Engineer: The target is a WYL domain-containing protein from Nitrospirota.

Target sequence: MVTSYDIWQVVTNAIQETKIVMLSYRKQNGEIVSHQVVPIDILVRMRTDGRRVEYLFGHRLDFPFRERGGRTERSFLLEKILAIRATEHRFHPTEYVDLTSTQPRWFIPRKWAEQIKKVA

Starting minibinder: MSKKLKKLARKHPKELRELIRESKAAKTARELFAVIDEGADKVGGKDGDILLDELLKIFFKKYGKKIAEDPNFFYQ

Backbone model:
Amino acid sequence: MVTSYDIWQVVTNAIQETKIVMLSYRKQNGEIVSHQVVPIDILVRMRTDGRRVEYLFGHRLDFPFRERGGRTERSFLLEKILAIRATEHRFHPTEYVDLTSTQPRWFIPRKWAEQIKKVA
Amino acid sequence: MSKKLKKLARKHPKELRELIRESKAAKTARELFAVIDEGADKVGGKDGDILLDELLKIFFKKYGKKIAEDPNFFYQ
């Protein structure tokens, strides 16, 4: 079982290195599923009951939901991630984020705009 | 509220009540999306899939123009 700290480390490195992650996720019914995910950011939120919760926001690539208009965005509760690792496969940030316009205030720092200029 | 959502609320009253409460408290589109995704998972099964589909239709109807004007809006 991974800790929240370990998940933050894997996600941070994967975002900065533009690597697809593989994660194992425990659904509410106890079913364990595995997903390939393009990691975009972590969201920290305070629920109304005072609990601090953390979500991995990303795009699922092993996609059963293509029928839903092609949207791949998902949020994964970090507390339900049983395992996560960076894969050898990279993603291209420009497929997911417009790097030519004002950038969001990312929770996880990254240098995607600079990275694509150097690779060009 | 749609007929599908009313039916789901009757079948899953605790989960839908919590979802509504957290949705009202969400401060950003990204938070609201996370609340919706989490709430649908708590319902689970086929009902959870239906709930997610219905709520994401509402979500993108609400924010679709802003997302079209600024693709990065969804990540804020």

Analyst: All the structures and outcomes here are computational predictions, not measurements.

Engineer: The first step is E22S with F33M. Binder Glu22 salt-bridges target Arg45 and hydrogen-bonds to Thr48, while binder Phe33 rests against target Phe57, Glu73 and Arg74. Does this make a weaker binder?

Analyst: Yes, it is predicted to be far weaker. No reliable bound arrangement emerges. Serine may be too short to replace the glutamate's bonds, but the lost aromatic ring could matter too.

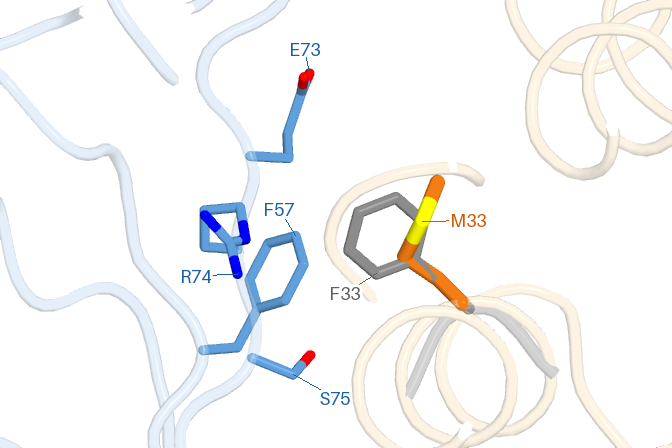
F33M overlaid on the parent's pose near target Phe57, Glu73, Arg74 and Ser75, with the old side chain gray, the new one orange and target residues blue. Here and below, any dashes link polar atoms that lie close in one sampled model; the description keeps to bonds found in a majority of the models.

Engineer: Binder Glu31 pairs with target Arg45, Asp37 with target Arg74, and Phe74 lies against target Phe57 and Glu73. E31Y, D37T and F74Y: good idea or bad?

Analyst: Bad idea; predicted binding drops sharply. The binder's placement becomes uncertain, perhaps because the target arginines lose their acidic partners together.

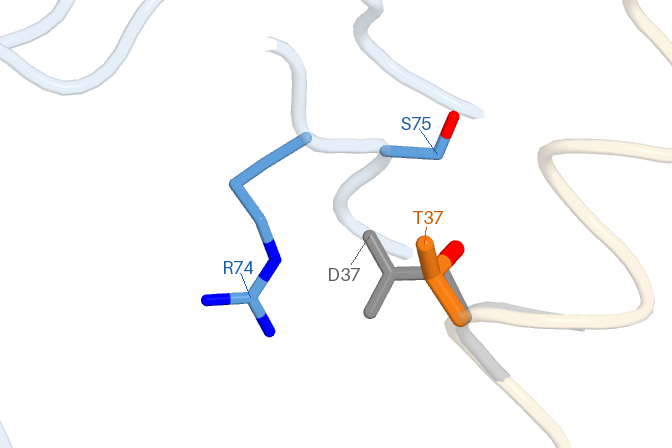
D37T overlaid on the parent's pose, beside target Arg74 and Ser75.

Engineer: What's the likely effect of E31Q, E38Y and D49Q? Binder Glu31 pairs with target Arg45, Glu38 bonds to target Arg47 and Tyr55, and Asp49 grazes target Arg68.

Analyst: Likely a large loss in binding, with no dependable docking. Each mutation removes a negative charge, which may suit this arginine-rich surface poorly.

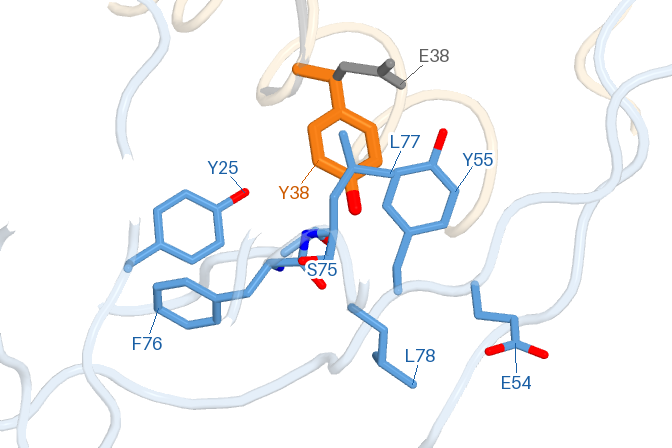
E38Y overlaid on the parent's pose, near target Tyr25, Tyr55 and Leu77.

Engineer: Would E22F, A25E and D70N make the binder better? Its Glu22 bonds to target Arg45 and Thr48, Ala25 brushes both, and Asp70 makes no consistent contact.

Analyst: Probably not; it looks far worse. Phe22 and Glu25 only graze target Thr48, the binder shifts, and its Glu38 replaces its Glu31 in pairing with target Arg45. Losing Glu22's polar bonds is a plausible cause.

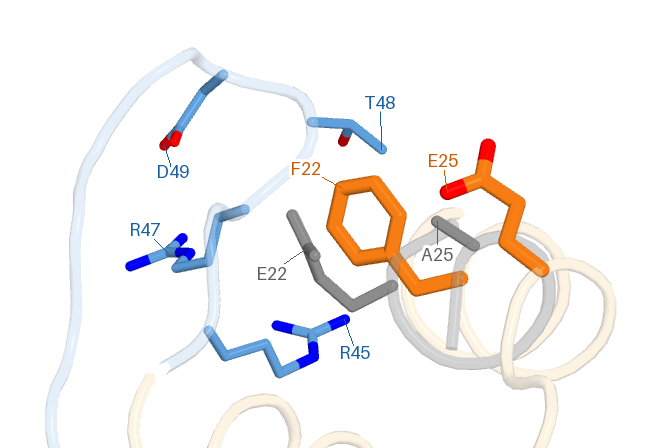
E22F and A25E beside target Arg45, Arg47, Thr48 and Asp49.

Engineer: Rate E38D, N72D and Y75D. Binder Glu38 pairs with target Arg47, and Asn72 hydrogen-bonds to target Asp98, Ser101 and Thr102. Binder Tyr75 nestles among target Ile40, Phe57, Val97, Pro104 and Trp106.

Analyst: Very harmful, most likely. No convincing complex is predicted. Putting a charge into Tyr75's hydrophobic pocket is probably costly, though the other mutations may contribute.

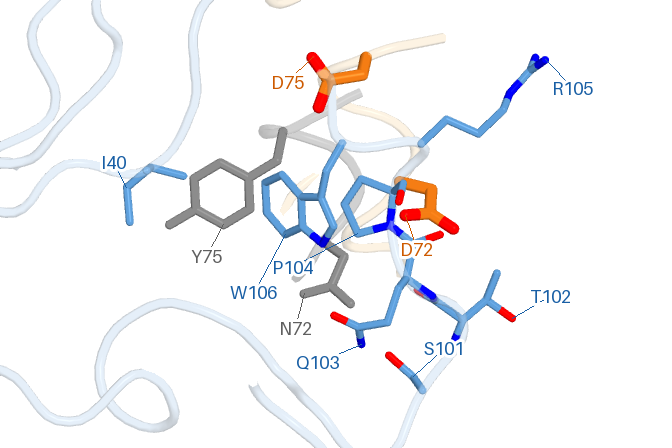
Y75D and N72D overlaid on the parent's pose, near target Ile40, Ser101, Pro104 and Trp106.

Engineer: Do E18K, A34F and E38M weaken binding? Binder Glu18 has no stable partner, Ala34 sits against target Tyr55, and Glu38 bonds to target Arg47 and Tyr55.

Analyst: Yes, greatly, in the prediction, and the binder has no settled position. Methionine cannot keep the salt bridge, and phenylalanine may crowd the interface.

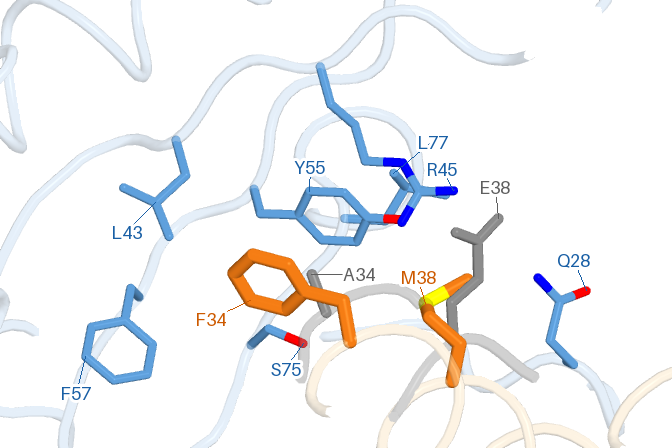
A34F and E38M near target Leu43, Tyr55, Phe57 and Leu77.

Engineer: Binder Asp37 bonds to target Arg74 and the Ser75 backbone, while binder Asp53 skims target Arg68. D37E with D53Y: good idea or bad?

Analyst: Bad idea; computed binding falls steeply, leaving no trustworthy pose. Glutamate keeps the charge, so its extra length, or the new tyrosine, may be the problem.

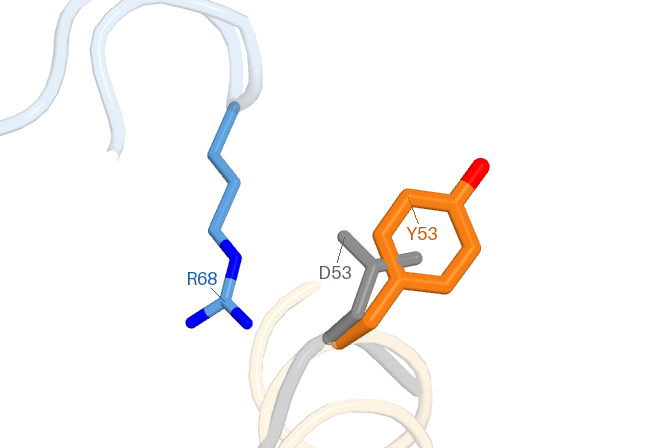
D53Y overlaid on the parent's pose, beside target Arg68.

Engineer: What's the likely effect of A25G and K42N? Binder Ala25 lightly touches target Arg45 and Thr48, and binder Lys42 sits near target Arg47.

Analyst: Likely a gain in binding, and this becomes the parent sequence. Gly25 keeps the light contacts, Asn42 brushes target Gln28 and Lys80, and binder Glu18 gains a salt bridge to target Arg47. Relieving repulsion between lysine and arginine is the likeliest explanation.

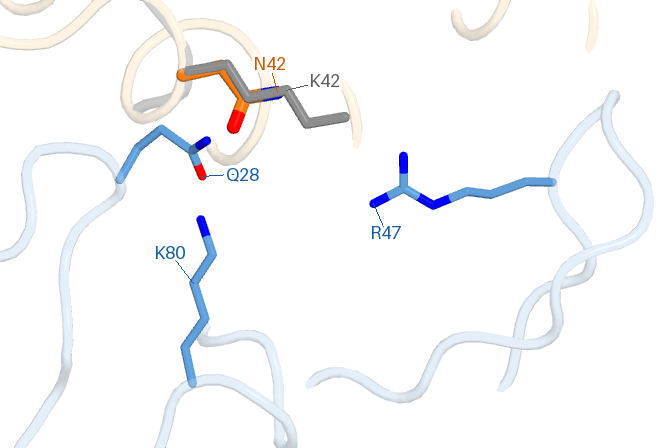
K42N with target Gln28, Arg47 and Lys80.

Engineer: Would R21V, A34Y and F74H improve that parent? Its Arg21 grazes target Thr48, Ala34 meets target Tyr55 and Phe57, and Phe74 meets target Phe57 and Glu73.

Analyst: Probably not; it looks much worse. Val21 loses contact, His74 keeps only target Phe57, and Tyr34 additionally reaches target Leu43 and Ser75. The binder shifts, and its Arg30 and Glu31 lose contacts, suggesting the bulky ring displaces their helix.

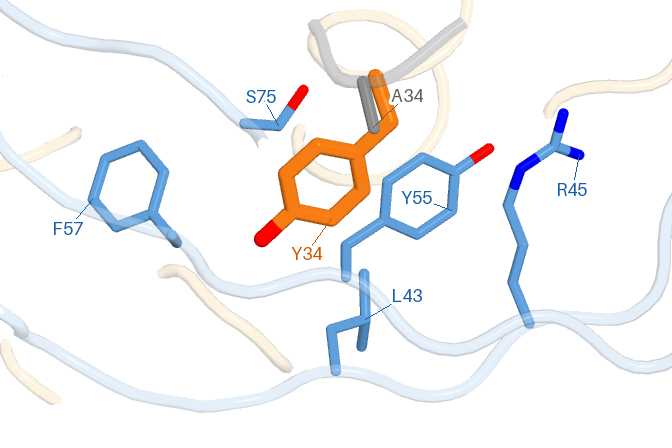
A34Y among target Leu43, Arg45, Tyr55, Phe57 and Ser75.

Engineer: Rate E31V, D37T and Y75F. Binder Glu31 and Asp37 pair with target Arg45 and Arg74 respectively, and binder Tyr75 hydrogen-bonds to target His59 from its pocket.

Analyst: Very harmful, most likely. Val31 keeps its packing without the salt bridge, Thr37 only skims target Ser75, and binder Phe75 fills the pocket without the hydrogen bond. Packing alone apparently cannot replace these polar interactions.

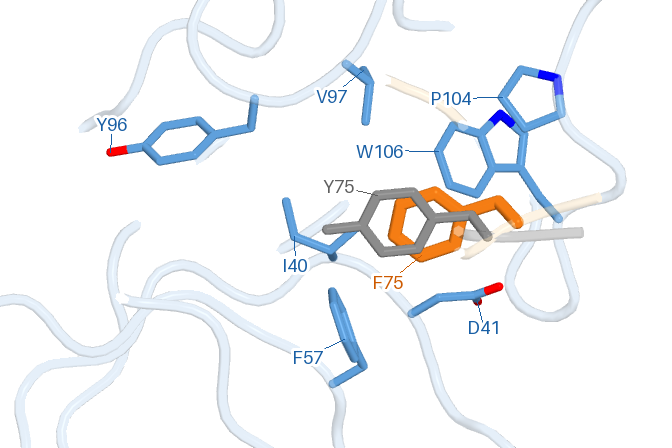
Y75F among target Ile40, Phe57, Val97, Pro104 and Trp106.

Engineer: Do E22Y and D37H make a weaker binder? Glu22 bonds to target Arg45 and Thr48, and Asp37 to target Arg74 and Ser75.

Analyst: Yes, far weaker as modelled. Tyr22 hydrogen-bonds to target Arg47 and Asp49, while His37 merely leans on target Arg74 and Ser75. The lost salt bridges, including binder Glu18's, probably outweigh the new bonds.

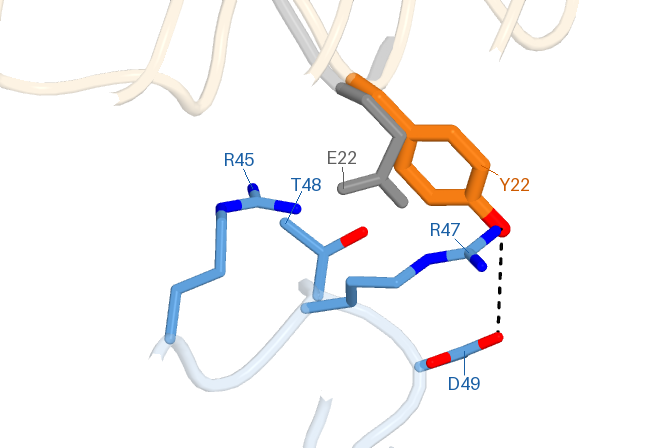
E22Y beside target Arg45, Arg47, Thr48 and Asp49.

Engineer: Binder Gly25 brushes target Arg45 and Thr48, Phe60 rests on target Arg71, and Phe74 on target Phe57 and Glu73. G25A, F60Y and F74L: good idea or bad?

Analyst: Good idea; predicted affinity rises, and all three enter the parent sequence. Each position keeps its contacts, Tyr60 adds a hydrogen bond to target Glu73, and binder Tyr75 gains one to the backbone of target Tyr96. Those bonds may explain the gain. Alanine's return also suggests Gly25 was dispensable.

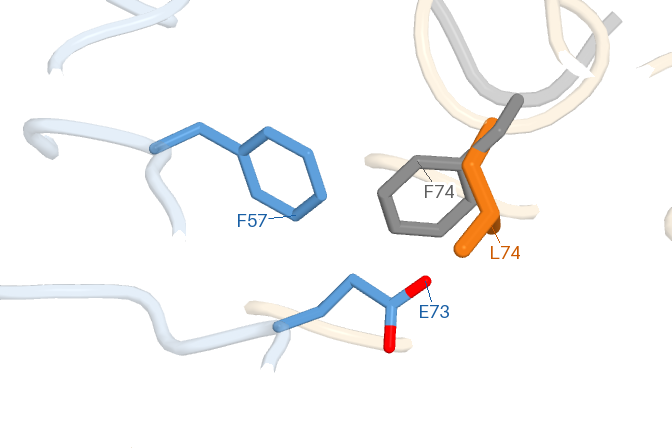
F74L against target Phe57 and Glu73.

Engineer: What's the likely effect of L5F, D53N and Y75D? Binder Leu5 and Asp53 have no regular contacts, while Tyr75 fills its pocket and bonds to target His59 and Tyr96.

Analyst: Likely a loss in binding. Asp75 still touches target Pro104 and Trp106 and adds a backbone bond to Arg105, but gives up the rest of the pocket. That site seems to need a large ring.

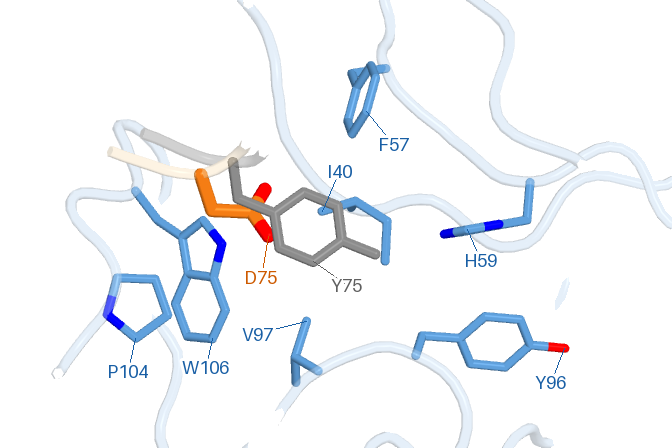
Y75D among target Ile40, Phe57, His59, Pro104 and Trp106.

Engineer: Would E22Y with L56I make the binder better? Its Glu22 bonds to target Arg45 and Thr48, and its Leu56 lies against target Arg68.

Analyst: Probably not; it looks far worse. Tyr22 only rests on target Arg47, and Ile56 scarcely reaches target Arg68. Every Glu22 replacement has fared badly, pointing to its polar bonds, although none comes alone.

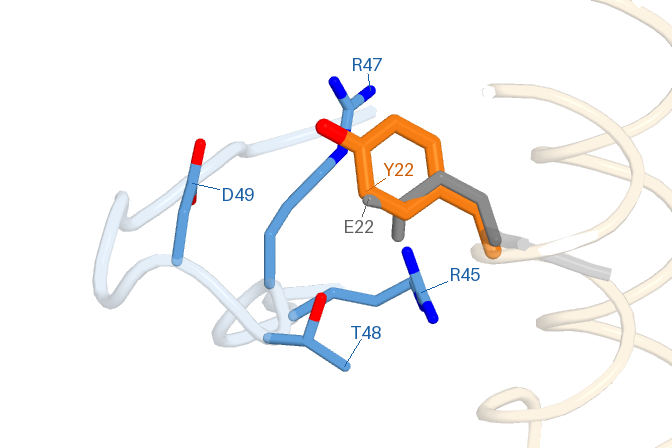
E22Y near target Arg45, Arg47, Thr48 and Asp49.

Engineer: Rate S23A, D37N and A68E. Binder Ser23 and Ala68 lack stable contacts, while Asp37 salt-bridges target Arg74 and bonds to the Ser75 backbone.

Analyst: Beneficial, most likely, and all three join the parent sequence. Asn37 hydrogen-bonds to both of those partners, and binder Asp41 gains a bond to target Tyr25. Ala23 stays out of contact, and Glu68 grazes target Arg71. Position 37 may depend more on shape and hydrogen bonding than on charge.

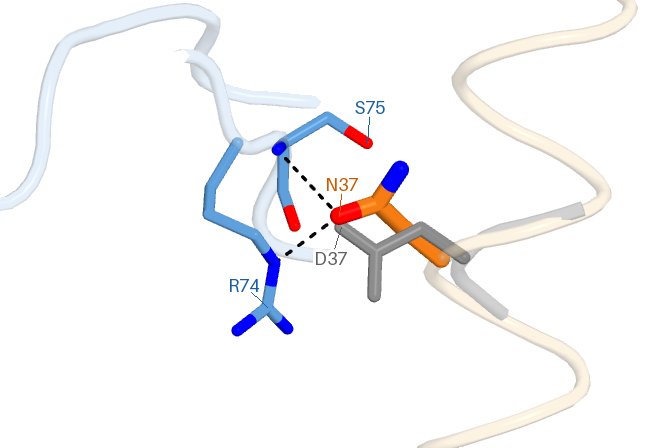
D37N beside target Arg74 and Ser75.

Engineer: Do E38D and N72D weaken the new parent? Its Glu38 bonds to target Arg47 and Tyr55, and its Asn72 contacts target Asp98 and Pro104.

Analyst: Yes, expected binding is far weaker. Asp38 keeps target Tyr55 but trades Arg47 for Lys80. Asp72 keeps target Asp98 but trades Pro104 for Val97. Shorter reach at 38, or a negative charge beside that target aspartate, could be responsible.

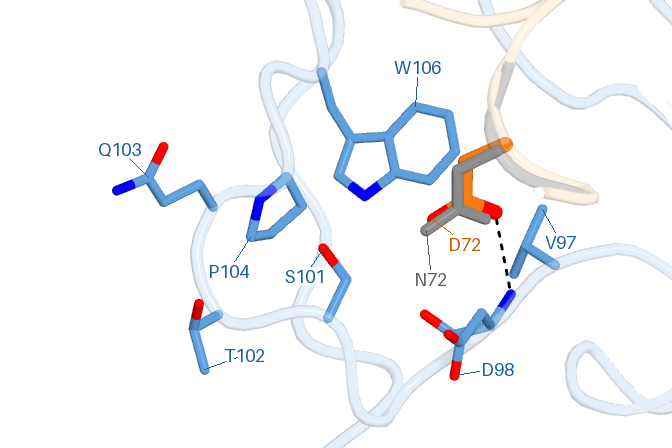
N72D near target Val97, Asp98, Ser101 and Pro104.

Engineer: Binder Asp41 bonds to target Tyr25, Gln28 and Arg74, Glu68 brushes target Arg71, and Leu74 touches target Glu73. D41A, E68K and L74K: good idea or bad?

Analyst: Bad idea; predicted binding drops heavily. Ala41 only grazes target Gln28, and Lys68 loses contact. Lys74 gains a salt bridge to target Glu73, apparently too little to offset the losses.

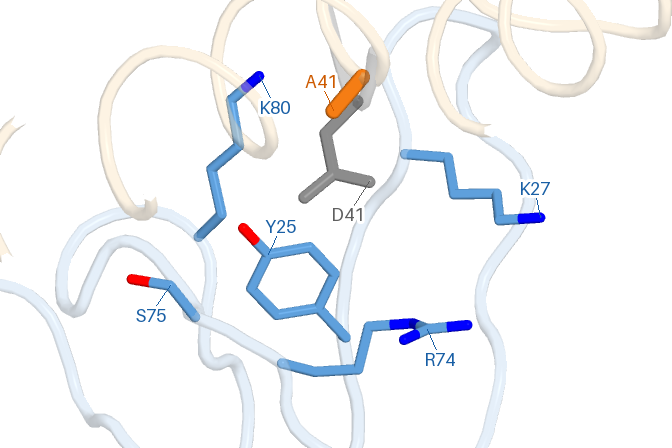
D41A among target Tyr25, Lys27, Arg74, Ser75 and Lys80.

Engineer: Which design is best overall?

Analyst: The current parent sequence, carrying S23A, D37N, K42N, F60Y, A68E and F74L. It is predicted to bind far better than the start, with a confidently modelled interface.

Final sequence: MSKKLKKLARKHPKELRELIREAKAAKTARELFAVINEGADNVGGKDGDILLDELLKIFYKKYGKKIEEDPNFLYQ

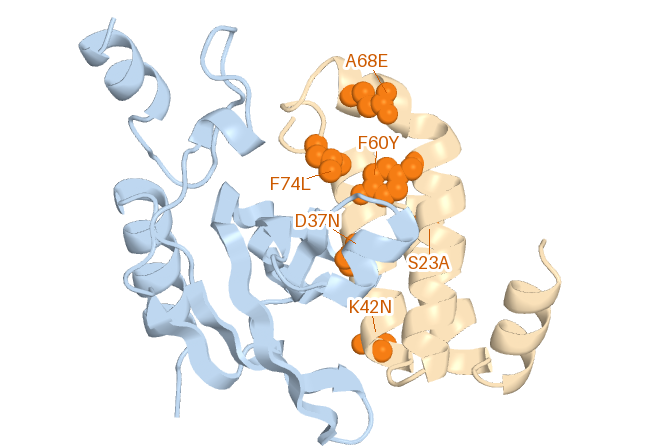
The final complex, with the target pale blue, the binder pale orange and side chains that differ from the start as orange spheres.

Engineer: What does this target want from a binder?

Analyst: The predictions favor glutamates at binder positions 22, 31 and 38, facing target Arg45 and Arg47, supported by binder Glu18 and a neutral residue at 42. Near target Arg74, they favor binder Phe33, Asn37 and Asp41, with a small alanine at 34 against target Tyr55. Binder Tyr60 and Leu74 suit the surface around target Glu73, while binder Asn72 holds the loop around target Asp98 and binder Tyr75 fills the hydrophobic pocket.

Because the mutations come in groups, each preference is an inference. With that limit, the predictions argue against replacing or shortening those glutamates, placing large rings at 34, using threonine, histidine or glutamate at 37, putting lysine beside target Arg47, or introducing aspartate at 72 or 75.